Designing a minibinder against a stress-response A/B barrel protein

The target is a stress-response A/B barrel domain-containing protein from Verrucomicrobiaceae, possibly one domain of a longer chain. Its site combines strand, helix and loop residues, and the binder is a helical protein of 72 residues. Nothing here is measured: every structure and outcome is a computed prediction.

Target sequence: MHSYHVYFTPKDGVSDRELLTQVHQFMEGQFGSNLAISYRVLRMTNKASCGDLPDFHLIVDYASEADIQCAFQNMKAHYREEPHAPLMKMVSTFRVAFSKDETPEATL

Starting binder: GSEELRELFERAVEQIERIADENGLSEEARREVIDFAREILEEGEEDIEEFKNQLFFTFMYAAFLISQEQNQ

Here is the predicted structure of the unmutated complex.
């Protein structure tokens, strides 16, 4: 499983509810195209020693490297179609990272 | 104005070059990202906030290419 991660914080004057509504609406469009297989939105309840982390964390999962490659090529090809514009206007922080699941499959 | 767009573009390229150097991104992939940013500049989006949003996709794409090369 391959994932991308977005860490974000709402701008002043943007409610958590408004931002999260737009995040879920955007992610549901991704499932409509069958590119992502699952996603999670996490609120950081305790940042402990990582105090500069944004308040929210989106995780988007893909079944294969080929699927995430296709998703990012489509995003590049369609950057002018503004599916991200409402979200980008709502956040003050936006950081991205990528991961590959290294968890072994459970036995039997 | 157009000078503000060019300044934003130049700073974005500087940041792309920095993260490319820090992560060992290939010259081919680096050129692809910078060409993407240049295409965005040439399209000439007049809304400065929308232009910034478009340039942000170049950072997401750079991060994606770095991830792909590190997993090869």
């Amino acid at each position: 499983m391959h994932s991308y991660h977005v860490y974000f914080t709402p701008k002043d004057g943007v409610s958590d509810r408004e931002l999260l509504t737009q995040v879920h609406q955007f992610m549901e469009g991704q499932f409509g195209s069958n590119l992502a297989i699952s996603y999670r939105v996490l609120r950081m309840t305790n940042k402990a020693s990582c105090g500069d982390l944004p308040d929210f964390h989106l995780i988007v999962d893909y079944a294969s490297e080929a699927d995430i490659q296709c998703a990012f090529q489509n995003m590049k090809a369609h950057y002018r179609e503004e599916p991200h514009a409402p979200l980008m206007k709502m956040v003050s922080t936006f950081r991205v990272a990528f991961s590959k699941d290294e968890t072994p499959e459970a036995t039997l | 104005g157009s000078e503000e767009l060019r300044e934003l573009f130049e700073r974005a390229v500087e940041q792309i070059e920095r993260i490319a150097d820090e992560n060992g991104l290939s010259e081919e992939a680096r050129r692809e990202v910078i060409d993407f940013a240049r295409e965005i500049l040439e399209e000439g989006e007049e809304d400065i906030e929308e232009f910034k949003n478009q340039l942000f996709f170049t950072f997401m794409y750079a991060a994606f290419l770095i991830s792909q090369e590190q997993n090869q």

On the target, the site includes strand residues Tyr4, Phe94, Val96 and Phe98, helix residues Ile68, Gln69, Phe72, Lys76 and Met88, and loop residues Tyr79, Arg80 and His84. Every replacement is in the binder, and each mutant is compared with the parent sequence, meaning the best design so far.

Assume Phe57→Arg is introduced. Is binding predicted to drop? Yes, sharply. The parent's Phe57 lies against target Tyr79 and His84, whereas the mutant has no reliable placement on the target. A flexible, charged chain is probably a poor substitute for a ring among these aromatic neighbours.

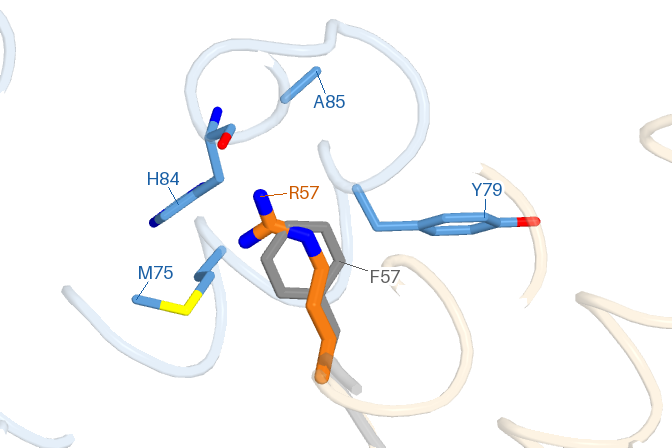
Phe57→Arg laid onto the parent's pose near target Met75, Tyr79, His84 and Ala85, with the old side chain gray, the new one orange and target residues blue. Only one of the repeated predictions is pictured each time, with dashes for its possible hydrogen bonds; the discussion ignores those that don't recur across predictions.

If we swap in Gln54→Met, does the binder hold the target any differently? Yes, its predicted hold weakens. Gln54 rests on target Tyr79, while methionine meets His84 instead. Binder Phe64 loses target Ile68, and new contacts elsewhere, including a salt bridge from binder Glu49 to target Lys11, apparently do not compensate.

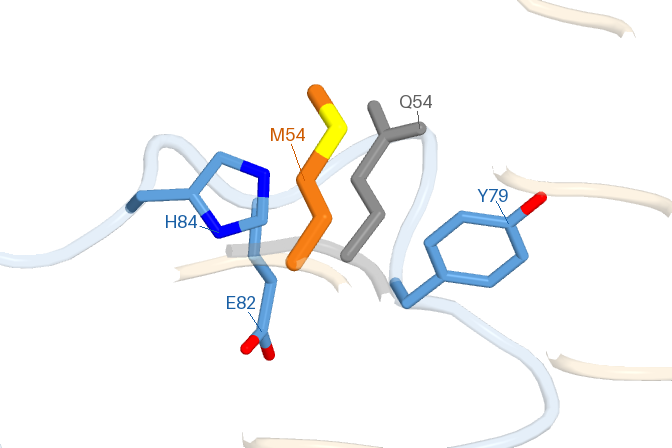
Gln54→Met with target Tyr79, Glu82 and His84.

With Gln54→Leu, would the complex be more or less stable? Less stable, by prediction. Leucine reaches both target Tyr79 and His84, but binder Phe64 again loses target Ile68. Together with methionine, this suggests that a purely nonpolar side chain suits position 54 poorly.

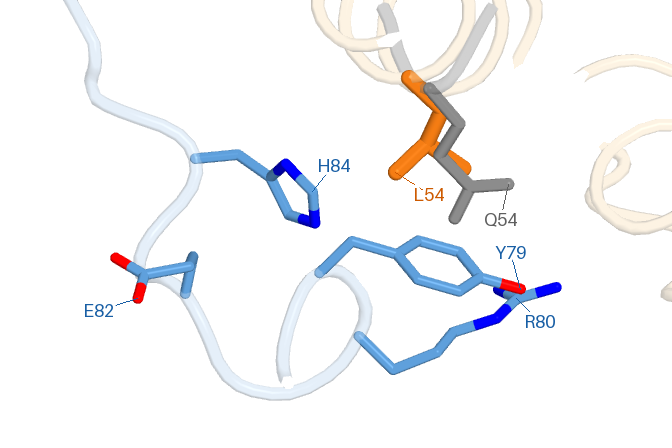
Gln54→Leu with target Tyr79, Arg80, Glu82 and His84.

If the parent sequence acquires Glu39→Arg, which way does binding move? Probably nowhere; the prediction stays about flat. Glu39 only grazes target Tyr79. Arginine brings a positive charge near target Lys76, a repulsion perhaps offset by binder Glu32 forming a salt bridge with that lysine.

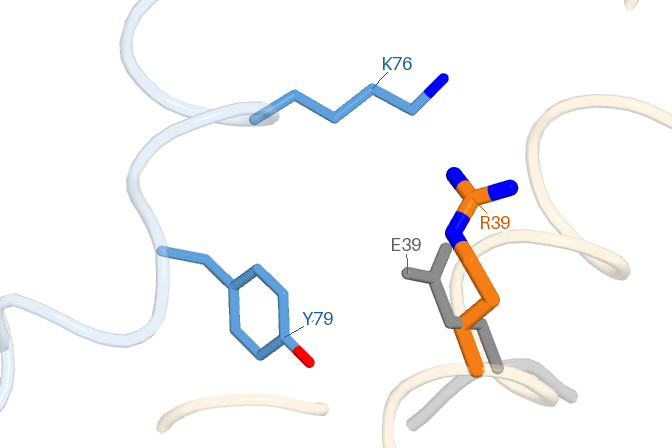
Glu39→Arg with target Lys76 and Tyr79.

Should Ile40→Leu/Tyr61→His bind worse than the parent sequence? Yes, it is predicted to be far worse. In the parent, Ile40 contacts target Tyr79, and Tyr61 lies against target Lys76 and hydrogen-bonds to Gln73. The mutant yields no dependable complex. Histidine may be too short for that bond, but either replacement could be responsible.

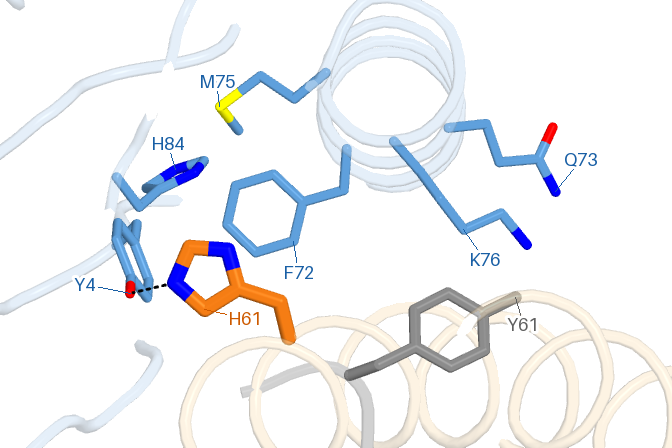
Tyr61→His with target Tyr4, Phe72, Gln73, Met75, Lys76 and His84.

Is Phe36→Tyr a good or bad idea for binding? A bad one, with a large predicted drop. Phe36 nestles against target Lys76 and Tyr79, and with tyrosine the binding arrangement becomes uncertain. The added hydroxyl may lack a suitable partner, though no contacts confirm this.

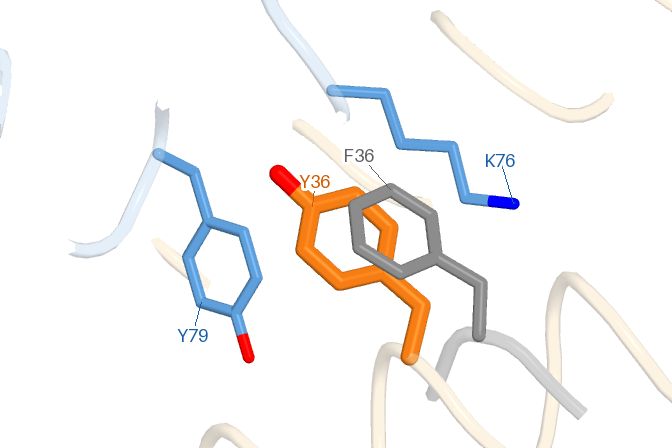
Phe36→Tyr with target Lys76 and Tyr79.

Suppose we introduce Ile40→Leu/Phe64→Tyr. Is binding predicted to fall? Yes, steeply, and no convincing complex emerges. Phe64 normally sits among target Ile68, Gln69, Phe72 and Phe98, a largely nonpolar pocket where a hydroxyl could be costly. However, Ile40→Leu, beside target Tyr79, has now appeared in two badly weakened mutants and may itself contribute.

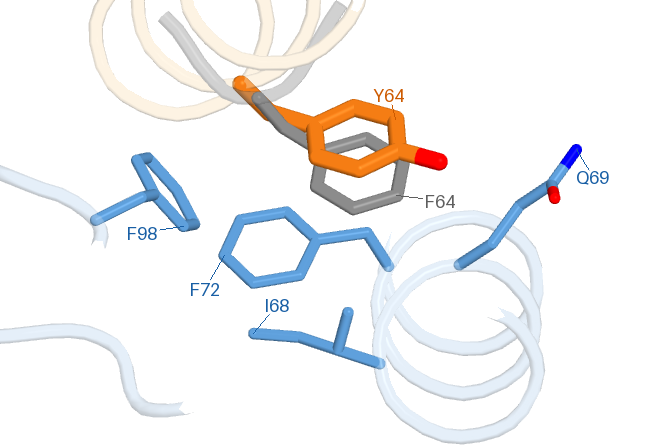
Phe64→Tyr with target Ile68, Gln69, Phe72 and Phe98.

Does Asn53→Ser change the binder's hold? Yes, it is predicted to hold on better. Both side chains touch target Met88, and binder Phe57 gains a contact with target Phe72. The smaller serine may let the helix settle more closely. This mutant becomes the parent sequence.

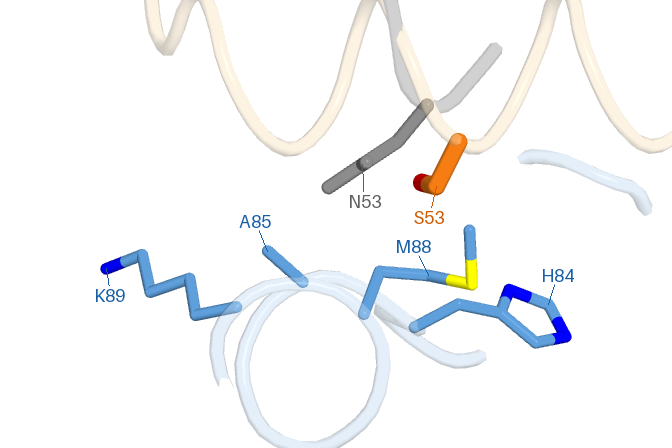
Asn53→Ser with target His84, Ala85, Met88 and Lys89.

Would Phe36→Trp/Gln54→His/Gln68→Ser make the complex more or less stable? More stable, as modelled. Trp36 keeps target Lys76 and Tyr79, offering them a broader ring, and His54 keeps Tyr79. Ser68 only brushes target Glu65 and Gln69, giving up glutamine's closer contact with the latter. Binder Glu45 gains a salt bridge to target Arg80, while Phe57 shifts from target Phe72 and Lys76 to Tyr79 and His84. No single replacement can take the credit, and all three carry forward.

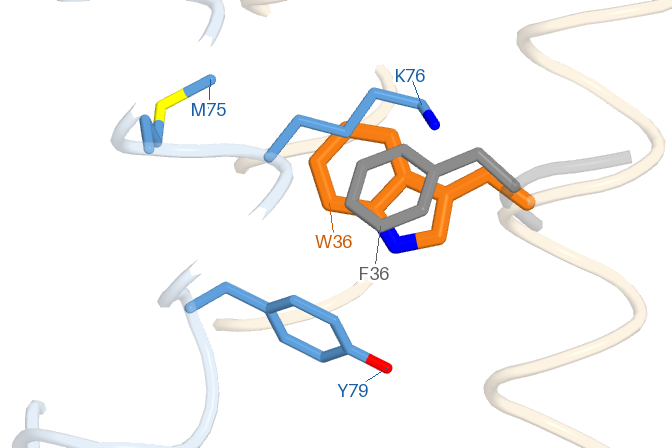
Phe36→Trp with target Met75, Lys76 and Tyr79.

Where would binding go with Ile40→Thr/Met60→Pro/Asn71→Gln? Far downward, the prediction says, with no trustworthy docking. In the parent, Ile40 meets target Tyr79, Met60 covers target Tyr4, Phe72 and Val96, and Asn71 skims target Glu65. Proline within a helix is the natural suspect because it breaks backbone hydrogen bonding, though threonine also removes nonpolar surface.

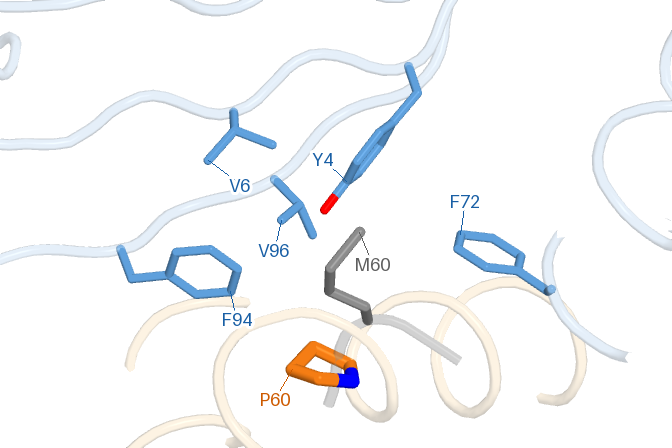
Met60→Pro with target Tyr4, Val6, Phe72, Phe94 and Val96.

Should we expect Gly44→Glu/Phe56→Leu to bind worse than the parent sequence? Yes, far worse in the prediction. Like glycine, Glu44 hardly reaches target Arg80. Phe56 spans target Met88, Phe94 and Val96, but leucine retains only Met88. Binder Glu50 also loses its hydrogen bonds to the backbone of target His84 and Ala85. Reduced coverage of the strand surface plausibly contributes.

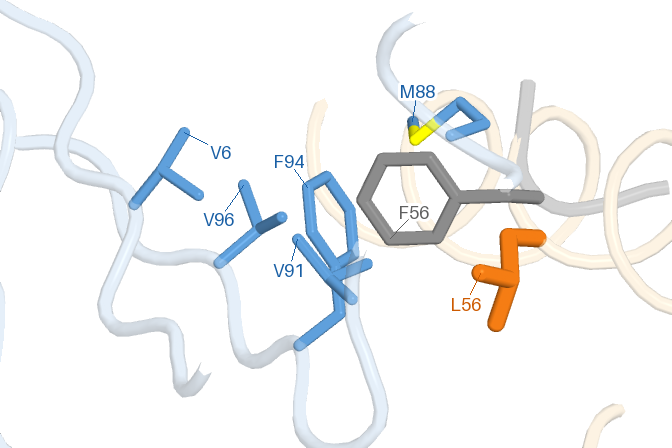
Phe56→Leu with target Val6, Met88, Val91, Phe94 and Val96.

How about Gly44→Asp/Phe56→Arg/Phe64→Met, good idea or bad? Bad; predicted binding drops. Asp44 forms a salt bridge with target Arg80, but binder Glu45 loses its own. Arg56 hydrogen-bonds to the backbone of target Met88, Val91 and Ser92 and keeps Phe94, yet gives up Val96. Met64 loses target Ile68. The new polar contacts seem not to repay the removal of two rings.

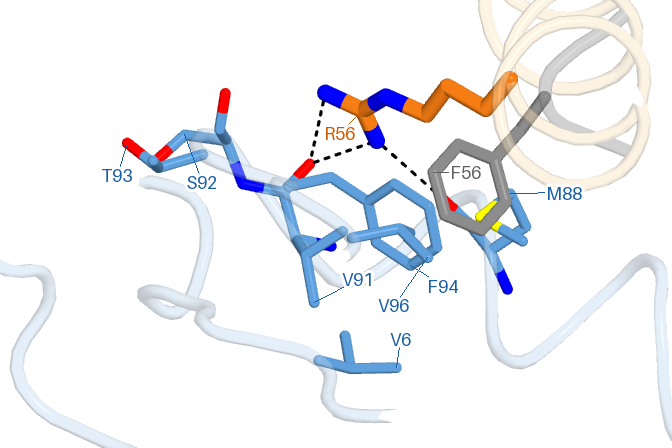
Phe56→Arg with target Val6, Met88, Val91, Ser92, Thr93, Phe94 and Val96.

Assume Glu43→Asp/Glu45→Thr/Tyr61→Lys is introduced. Is a drop predicted? Yes, a large one, leaving the binder without a credible position. Both parent glutamates form salt bridges with target Arg80, and Tyr61 lies against target Phe72, Met75 and Lys76. Shortening one acid, removing the other and putting a positive charge near Lys76 could each hurt.

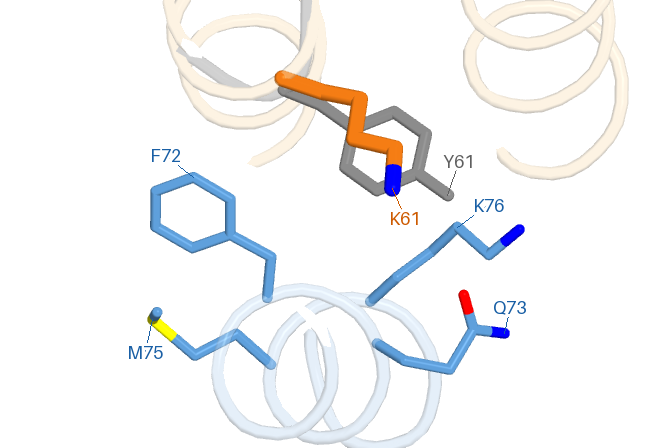
Tyr61→Lys with target Phe72, Gln73, Met75 and Lys76.

If we swap in His54→Asn/Phe59→Asn, does the hold change? Yes, it is predicted to loosen. Asn54 still meets target Tyr79, and neither residue at position 59 makes a lasting target contact, so the contacts do not explain the loss. Removing Phe59 might disturb the binder's own fold.

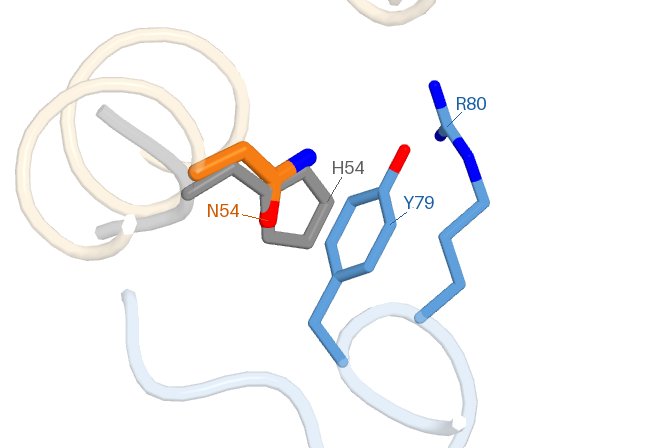
His54→Asn with target Tyr79 and Arg80.

Would the complex be more or less stable with Glu50→Asp/Phe56→Gln? Less stable, in the model. Glu50 lies along target Pro83, His84 and Ala85 and hydrogen-bonds to the backbone of the last two. The shorter aspartate pairs with target Lys89 instead. Gln56 keeps target Met88 but loses Phe94 and Val96. Either loss could account for the decline.

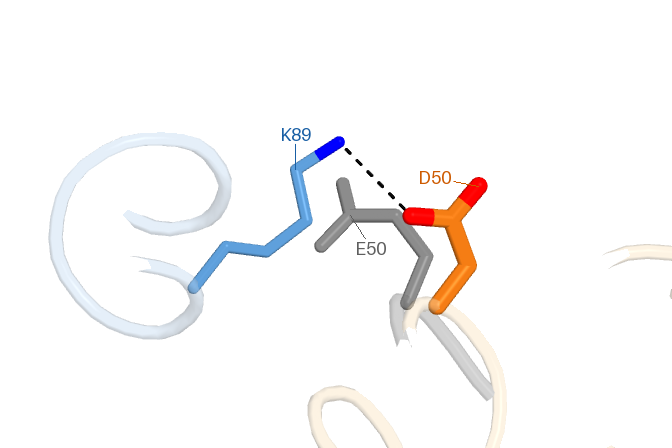
Glu50→Asp with target Lys89, the old binder laid onto the new pose.

If the parent sequence acquires Met60→Ile, which direction does binding take? Upward, by prediction. Isoleucine keeps target Tyr4 and Val96 but loses Phe72, and binder Phe56 loses target Val96. The contacts alone do not explain the gain; a stiffer, branched side chain may fit the strands at less cost in flexibility. This mutant is the new parent sequence.

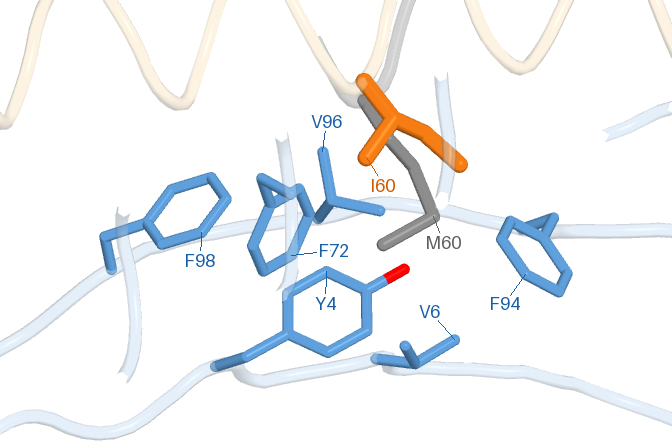
Met60→Ile with target Tyr4, Val6, Phe72, Phe94, Val96 and Phe98.

Should Gly44→Asp/Ala63→Tyr bind worse than the parent sequence? No, it is predicted to bind better. Ala63 touches target Phe98, whereas tyrosine reaches Val96. Asp44 has no persistent target contact. Binder Ser53 gains target His84, while Glu45 loses its bridge to target Arg80 and Phe57 loses target Tyr79. Covering the strand with a ring may help, but the two replacements are not separated. Both are kept.

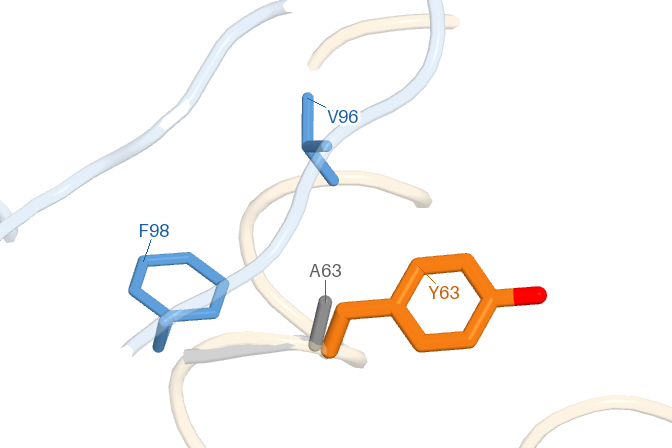
Ala63→Tyr with target Val96 and Phe98.

The best design overall carries Phe36→Trp/Gly44→Asp/Asn53→Ser/Gln54→His/Met60→Ile/Ala63→Tyr/Gln68→Ser. It is predicted to bind far better than the starting binder, with a confidently modelled interface.

Final binder: GSEELRELFERAVEQIERIADENGLSEEARREVIDWAREILEEDEEDIEEFKSHLFFTFIYAYFLISSEQNQ

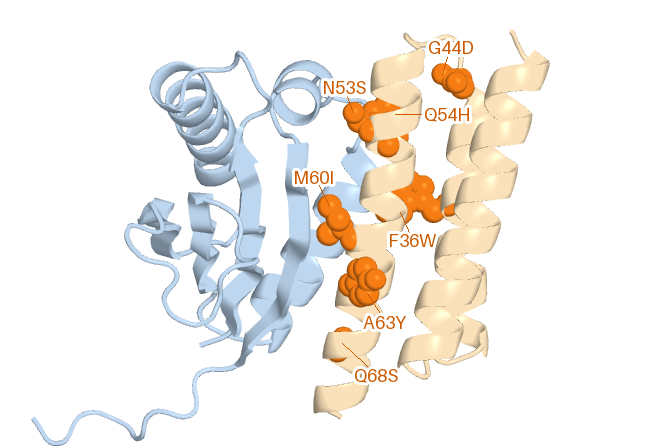
The final complex, with the target pale blue, the binder pale orange and side chains that differ from the start as orange spheres.

The predictions favor a nonpolar, largely aromatic face on the binder's third helix. Phe56, Ile60 and Tyr63 cover the target's strands around Tyr4, Phe94 and Val96. Phe57 meets target His84, Tyr61 lies along target Phe72, Met75 and Lys76, and Phe64 sits among target Ile68, Phe72 and Phe98. Around target Tyr79, they favor binder Trp36, Ile40 and His54, with a small serine at 53 nearby. At the edges, binder Glu32 pairs with target Lys76, Glu39 and Glu43 pair with target Arg80, and Glu50 reaches the backbone of target His84 and Ala85.

The clearest things to avoid, by these predictions, are arginine at binder position 57, tyrosine at 36, and methionine or leucine at 54. Proline at 60, shorter acids at 43 and 50, and departures from Ile40, Phe56, Tyr61 or Phe64 also accompany predicted losses, although each is seen only alongside other replacements.